# Designing a minibinder against a bacterial ornithine acetyltransferase

A tyrosine projects from a helix of the target, beside a stretch where glycines leave the backbone exposed. The target is a bacterial bifunctional ornithine acetyltransferase/N-acetylglutamate synthase, possibly just one of its domains, and the binder is a 64-residue miniprotein. All structures and binding effects described here are predictions from modelled interfaces, not measurements.

Target sequence: GATKLISVNVSGAKSISDARKIGKTIVSSNLVKSAIFGEDANFGRIITAIGYSGCEIDPKCTYVQLNQIPVVDKGMAVLFDEQAMSNTLTHEHVTIDVQLGLGNAAATAYGCDLSYDYVRINGSYRT

Starting binder: QKIPKLTNDPLMDFEMYYGFYLAPKLSEEDRKEFVQLMEELDAKGITGQEAADILMDFVDKKLQ

Predicted starting complex, target first:
């Protein structure tokens, strides 16, 4: 069957290492994946994943888009068209853009196939 | 603690506050435990203010 692709574009990081780590943490988050595959615009889980990464952030400089629709601006939730957002989340490709405003480094991370991650996490959970 | 009201969803408001302001105060191990707790609540269908309260109690215990 069709696989849903999640792309995370991180920009404005202080280092490429930070950009990569934030991107990887978001695409690897079971909570983010569950929301996306359930077609739920739960961007709070995106912010939680950024915090989980441990990388330096400045909330007042942080900007997040989900499917090119702004959801966080200067660290604050912003109003968006819920119907338009729901429609975009039915697509097979979901994009998360994170701008950190701390520097010039950027990275892209990809996640896909909830089944693959489910298997990986079950194995990791037992060890 | 007073969590800013940013949306109509108390859990989402807490998640944003946690990621931006509380997670940096926790160790890597505590952040991992926090995510595990969120996953447990999600699996049980616990949401809204109840989830936010449980998660804040966890963080408060770790930060004391």
């Amino acid at each position: 069957g069709a696989t849903k692709l999640i792309s995370v574009n991180v920009s404005g990081a202080k280092s490429i290492s930070d950009a990569r780590k934030i991107g990887k943490t978001i695409v690897s988050s079971n909570l983010v994946k569950s929301a996306i595959f359930g077609e739920d615009a739960n961007f709070g889980r995106i912010i939680t994943a950024i915090g989980y990464s441990g990388c330096e952030i400045d909330p007042k400089c942080t900007y997040v888009q989900l499917n090119q629709i702004p959801v966080v601006d200067k660290g604050m939730a912003v109003l968006f068209d819920e119907q338009a957002m729901s429609n975009t989340l039915t697509h097979e490709h979901v994009t998360i853009d994170v701008q950190l405003g701390l520097g010039n480094a950027a990275a892209t991370a990809y996640g896909c196939d909830l089944s693959y991650d489910y298997v990986r996490i079950n194995g990791s959970y037992r060890t | 603690q007073k969590i800013p009201k940013l949306t109509n969803d108390p859990l989402m408001d807490f998640e944003m506050y946690y990621g931006f302001y509380l997670a940096p105060k926790l160790s890597e191990e505590d952040r991992k435990e926090f995510v595990q707790l969120m996953e447990e609540l999600d699996a049980k269908g616990i949401t809204g203010q109840e989830a936010a309260d449980i998660l804040m109690d966890f963080v408060d215990k770790k930060l004391q």

The binder's first helix lies along target residues F43 to G51. Its second helix meets target L31, R45 and that tyrosine, Y52. Each variant carries mutations in the binder and is compared with the parent, the best design at that point.

## The face of the first helix

If M12->Q is applied, binding is predicted to stay flat. Methionine rests against target N42 and F43. Glutamine gives up N42 but keeps F43 and hydrogen-bonds to its backbone, apparently an even trade. The parent is retained.

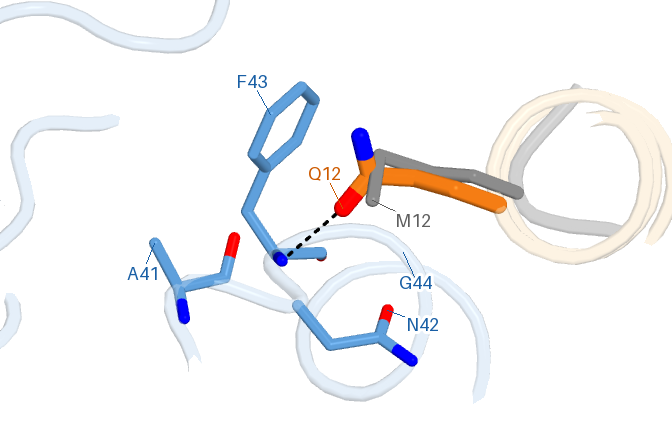
M12->Q beside target N42 and F43, with the old side chain gray, the new one orange and target residues blue. Here and below, any dashes link polar atoms that lie close in one sampled model; the description keeps to bonds found in a majority of the models.

Combining F20->M, Y21->R, K32->L and D42->K yields a binder predicted to grip far less firmly. Binder F20 fills a largely nonpolar patch formed by target I47, I57, P59, T62, V72 and G75, and methionine misses I57 and P59. Arginine at 21 also leaves P59, bonding instead to the target's G75 backbone, while leucine at 32 makes no lasting contact. Lysine at 42 forfeits the salt bridge to target R45. Both the poorer packing and the charge reversal may contribute.

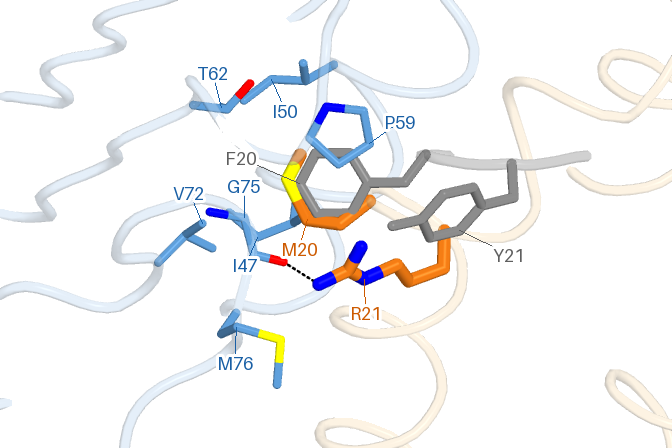
F20->M and Y21->R near target I47, P59, T62, V72 and G75.

The Y18->W variant looks, by prediction, like a better binder than the parent. Tyrosine packs against target T48, whereas the larger indole spans both T48 and Y52, plausibly burying more surface. Binder E15 also gains a salt bridge to target R45. This variant becomes the parent.

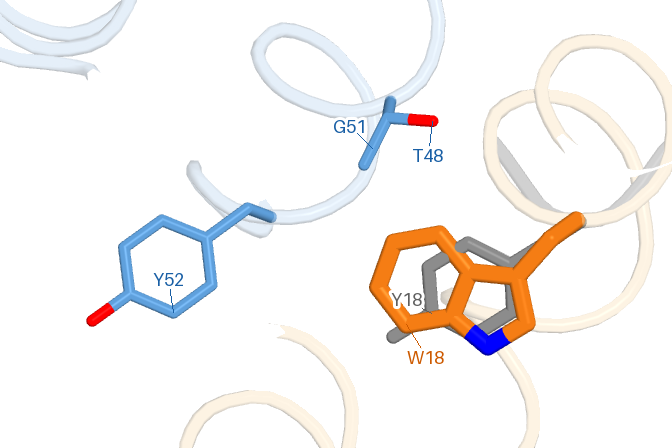
Y18->W with target T48, G51 and Y52.

With E15->F, M16->I, F20->R and A23->L in place, predicted binding falls steeply. The complex cannot be modelled reliably, so the new contacts are unknown. In the parent, M16 lies against target F43, I47 and A77, and A23 against G51. Putting charged arginine into the greasy patch held by F20 is a likely cost, though it is not tested alone.

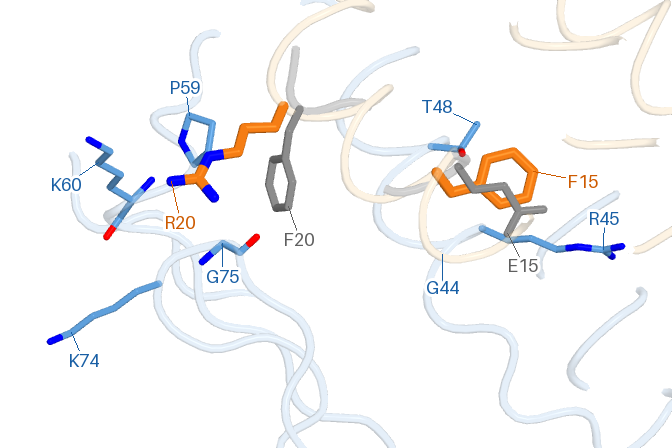
F20->R and E15->F, laid onto the parent's pose, near target G44, R45, T48, P59 and G75.

## Contacts across both helices

If E15->T, M16->Y, R31->L and D42->Y are applied, binding is expected to go down sharply. Tyrosine at 16 hydrogen-bonds to the backbone of target G75, M76 and A77, but leaves I47. Neither threonine at 15 nor tyrosine at 42 can form a salt bridge with target R45. Leucine at 31 cannot reproduce arginine's bond to the target's Y52 backbone, and binder W18 loses Y52 as well. The new bonds apparently fail to offset these losses.

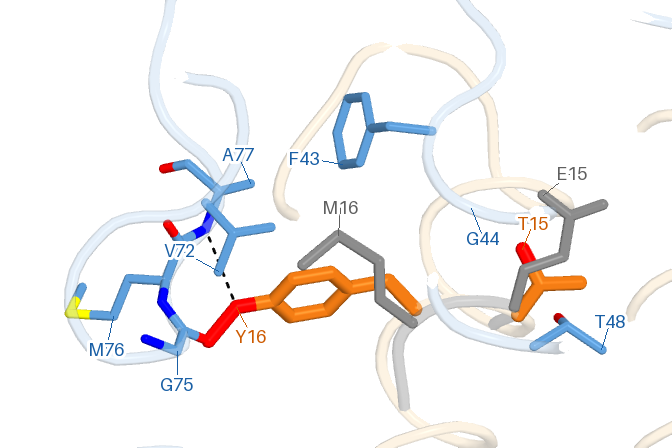
M16->Y and E15->T with target F43, G44, T48 and the G75–A77 loop.

Together, T7->S, Y21->N, A23->Q and V35->I yield a much weaker predicted grip. Position 7 only grazes the target with either residue, and isoleucine at 35 meets target Y52 as valine does. Glutamine at 23 adds a bond to the target's G51 backbone, but asparagine at 21 loses the ring's contact with P59. Binder F20 also slips from target V72, and binder R31 loses its backbone bond, suggesting a loosening across both helices.

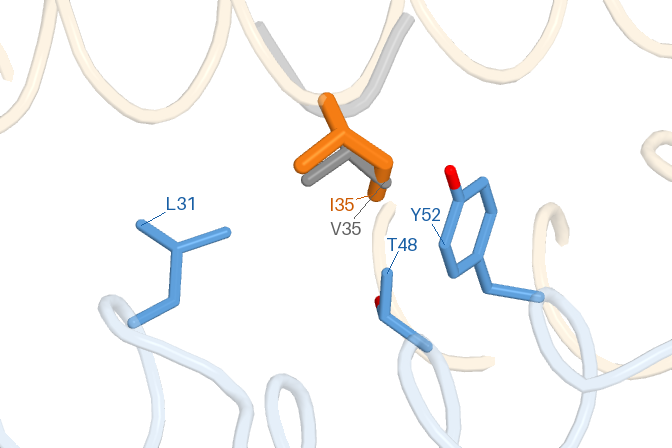
V35->I with target L31, T48 and Y52.

## The exposed backbone near target G44 and G51

The M12->Q variant, now on the W18 background, looks neither better nor worse than the parent in the prediction. Glutamine keeps methionine's packing against target N42 and F43 and bonds to the backbone of F43 and G44. Those bonds may merely repay the cost of removing water from the amide. The parent stays.

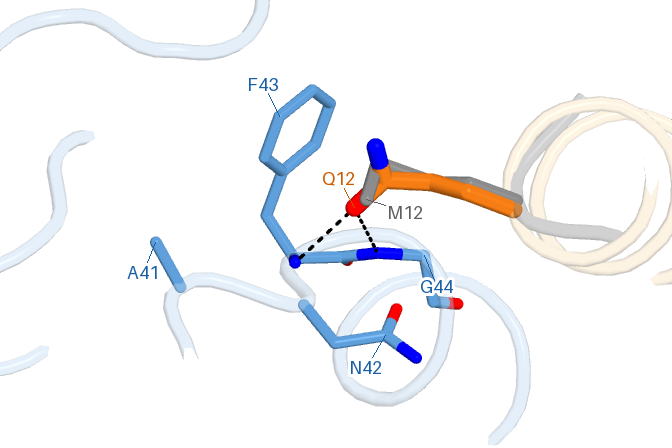
M12->Q beside target N42, F43 and G44.

With A23->S in place, predicted binding stays level. Serine sits against target G51 as alanine does and adds a backbone hydrogen bond. A small side chain seems to suffice opposite this glycine, and alanine is kept.

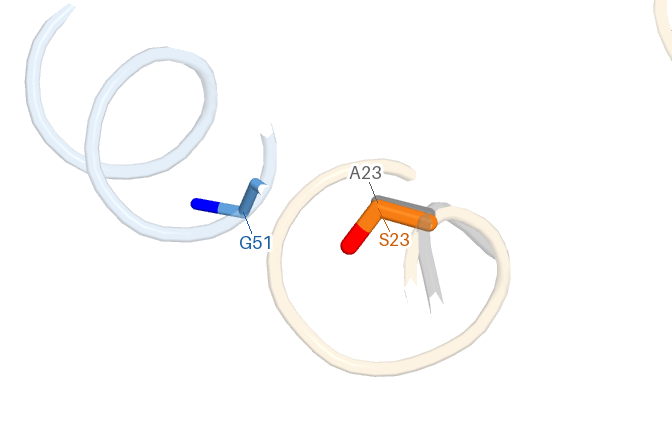
A23->S opposite target G51.

If E15->K is applied, binding is predicted to remain about the same. Lysine preserves the hydrogen bond to target N42, the packing against G44 and the backbone bond to T48, but puts a positive charge beside R45. The salt bridge it replaces therefore seems to contribute little. The parent keeps glutamate.

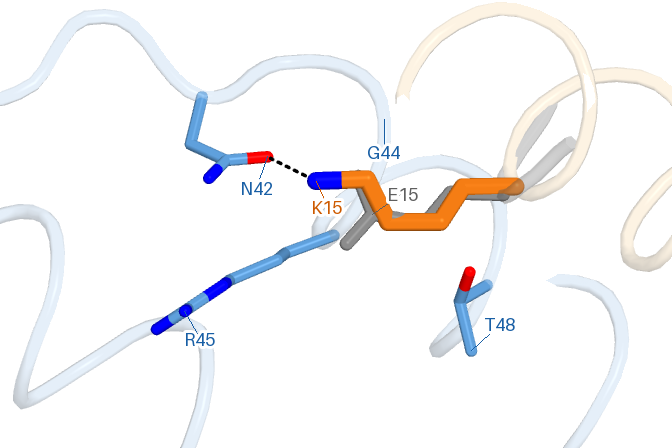
E15->K among target N42, G44, R45 and T48.

The set L6->V, G19->K, A23->V and M38->D yields a binder expected to hold far less firmly. Binder G19 lies close to the target helix, and lysine there reaches I47 and the G44 backbone. Valine at 23 adds target Y52, valine at 6 keeps M76, and aspartate at 38 keeps L31 but loses T48. The binder shifts, touching target P70, V78 and L79 through its N-terminal loop while E15 leaves G44 and R45. Extra bulk at 19 and 23 may prevent the helices from seating closely.

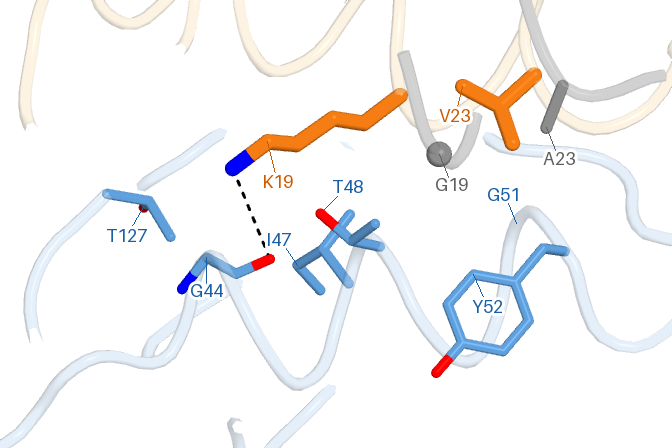
G19->K and A23->V against target G44, I47, T48, G51 and Y52.

## The N-terminal loop and the helical faces

The variant carrying L6->Y, M12->Q, F14->M and M38->E looks like a better predicted binder than the parent. Tyrosine takes over leucine's contact with target M76, and glutamine bonds to N42 while packing against F43 and G44. Position 14 stays off the interface, and glutamate at 38 retains target L31 but not T48. Binder T7 and E15 gain packing against target F43 and R45, respectively. The contacts single out no cause, and M12->Q alone is neutral. All four mutations pass into the new parent.

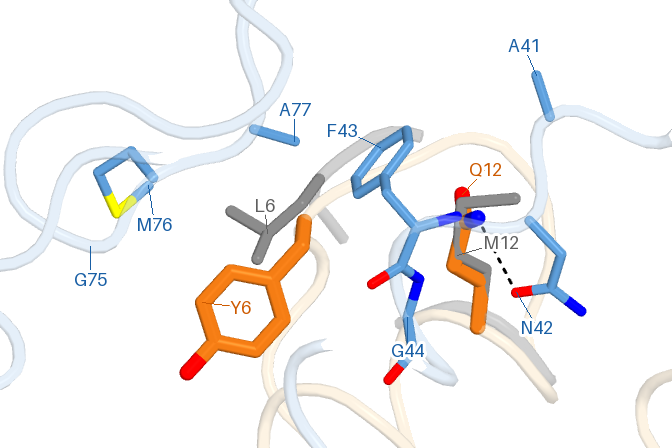
M12->Q and L6->Y near target N42–G44 and G75–A77.

With Q12->N, G19->A, F20->L and A23->G in place, predicted binding drops greatly. No dependable model of the complex emerges. Asparagine shortens the reach toward target N42, alanine may crowd the target helix, leucine offers less surface than the F20 ring, and glycine can destabilize a helix. These possibilities cannot be separated.

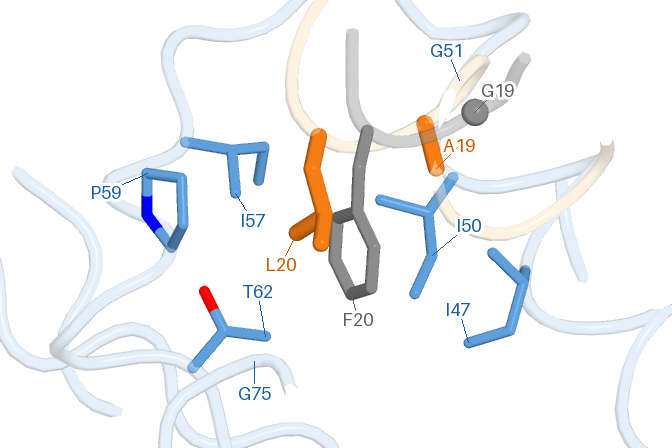
F20->L and G19->A near target I47, G51, I57, P59 and T62.

If E15->Q, A23->G, R31->M and V35->L are applied, binding is expected to decline markedly. Glutamine loses target R45 and the backbone bond to T48, and glycine scarcely reaches G51. Methionine and leucine both keep target Y52, but arginine's hydrogen bond is gone. Binder T7 and M16 also leave target F43. Since lysine is tolerated at 15, losing the negative charge is an unlikely sole explanation.

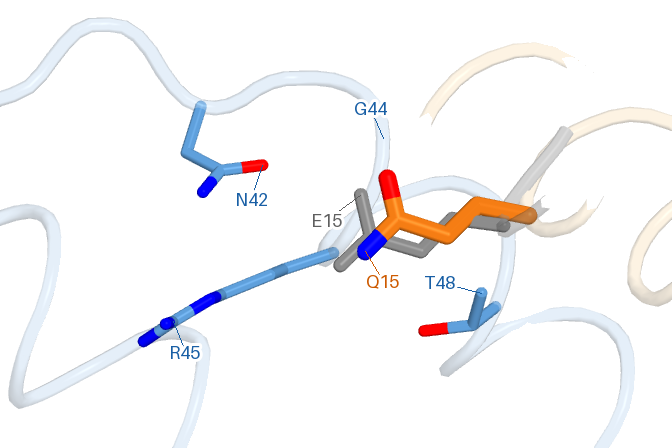
E15->Q with target N42, G44, R45 and T48.

Introducing F34->E, V35->F, E38->N and D42->E yields a far weaker modelled grip. Glutamate at 34 replaces a glancing contact with target T48 by a bond to Y52, while phenylalanine at 35 abandons Y52 for N30 and L31. Asparagine at 38 keeps target L31. Glutamate at 42 loses both L31 and the R45 salt bridge despite retaining the charge, so geometry may matter here. Binder M16 and F20 also lose some packing.

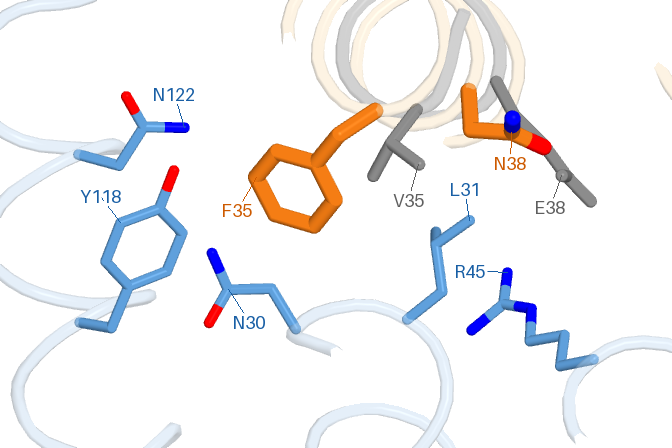
V35->F and E38->N near target N30, L31 and R45, with the parent laid onto the new pose.

The variant with Y6->L, E15->Q, M16->N and R31->E looks much worse than the parent in predicted binding. Its placement on the target is too uncertain to read contacts from. Leucine at 6 is compatible with earlier parents, so the other mutations are likelier causes. Asparagine would be a short, polar partner for target F43 and I47, and glutamate cannot donate arginine's bond to the Y52 backbone.

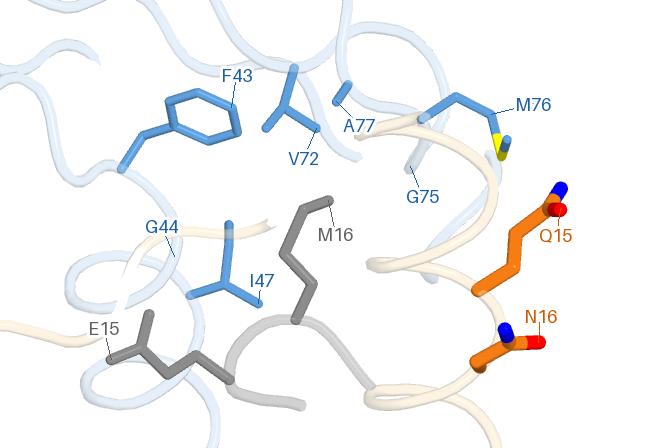
E15->Q and M16->N, laid onto the parent's pose, near target F43, G44, I47 and A77.

With Q12->L in place, predicted binding holds steady. Leucine keeps target F43 and G44 but loses the hydrogen bond to N42, which binder E15 picks up. Packing at 12 appears sufficient without a polar group, and the parent is retained.

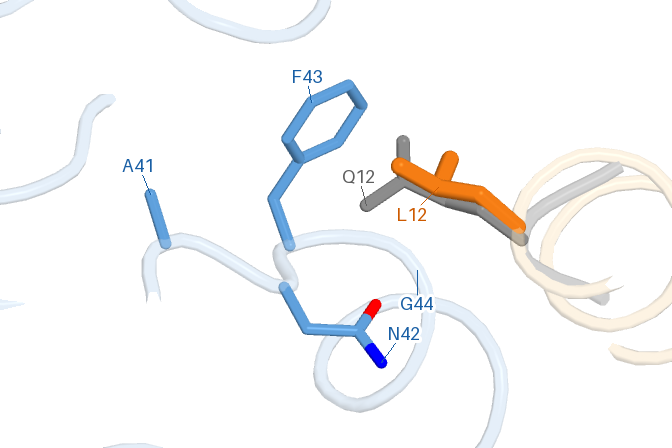
Q12->L beside target N42, F43 and G44.

## The interface as a whole

The best design carries L6->Y, M12->Q, F14->M, Y18->W and M38->E. Its interface is modelled with confidence, and it is predicted to bind far better than the starting design.

Final binder: QKIPKYTNDPLQDMEMYWGFYLAPKLSEEDRKEFVQLEEELDAKGITGQEAADILMDFVDKKLQ

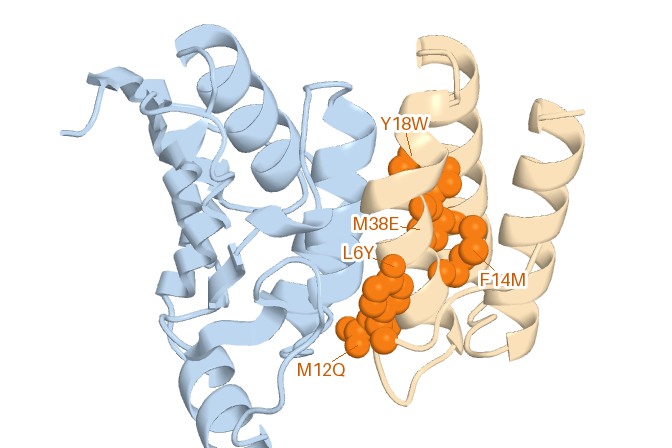
The final complex, with the target pale blue, the binder pale orange and side chains that differ from the start as orange spheres.

The predictions most clearly favor tryptophan at binder position 18, spanning target T48 and Y52. They also favor keeping methionine at 16 against target F43 and I47, phenylalanine at 20 in the nonpolar patch, tyrosine at 21 on P59, and small residues at 19 and 23. On the second helix, binder R31 and V35 hold target Y52, while binder D42 pairs with R45. Apart from alanine or serine at 23, these further preferences rest on grouped mutations and are less certain.

Position 12 accepts methionine, glutamine or leucine, and position 15 accepts glutamate or lysine. The predictions argue against crowding the target's glycine-bearing helix, putting charge in the nonpolar patch, or giving up close packing for extra hydrogen bonds.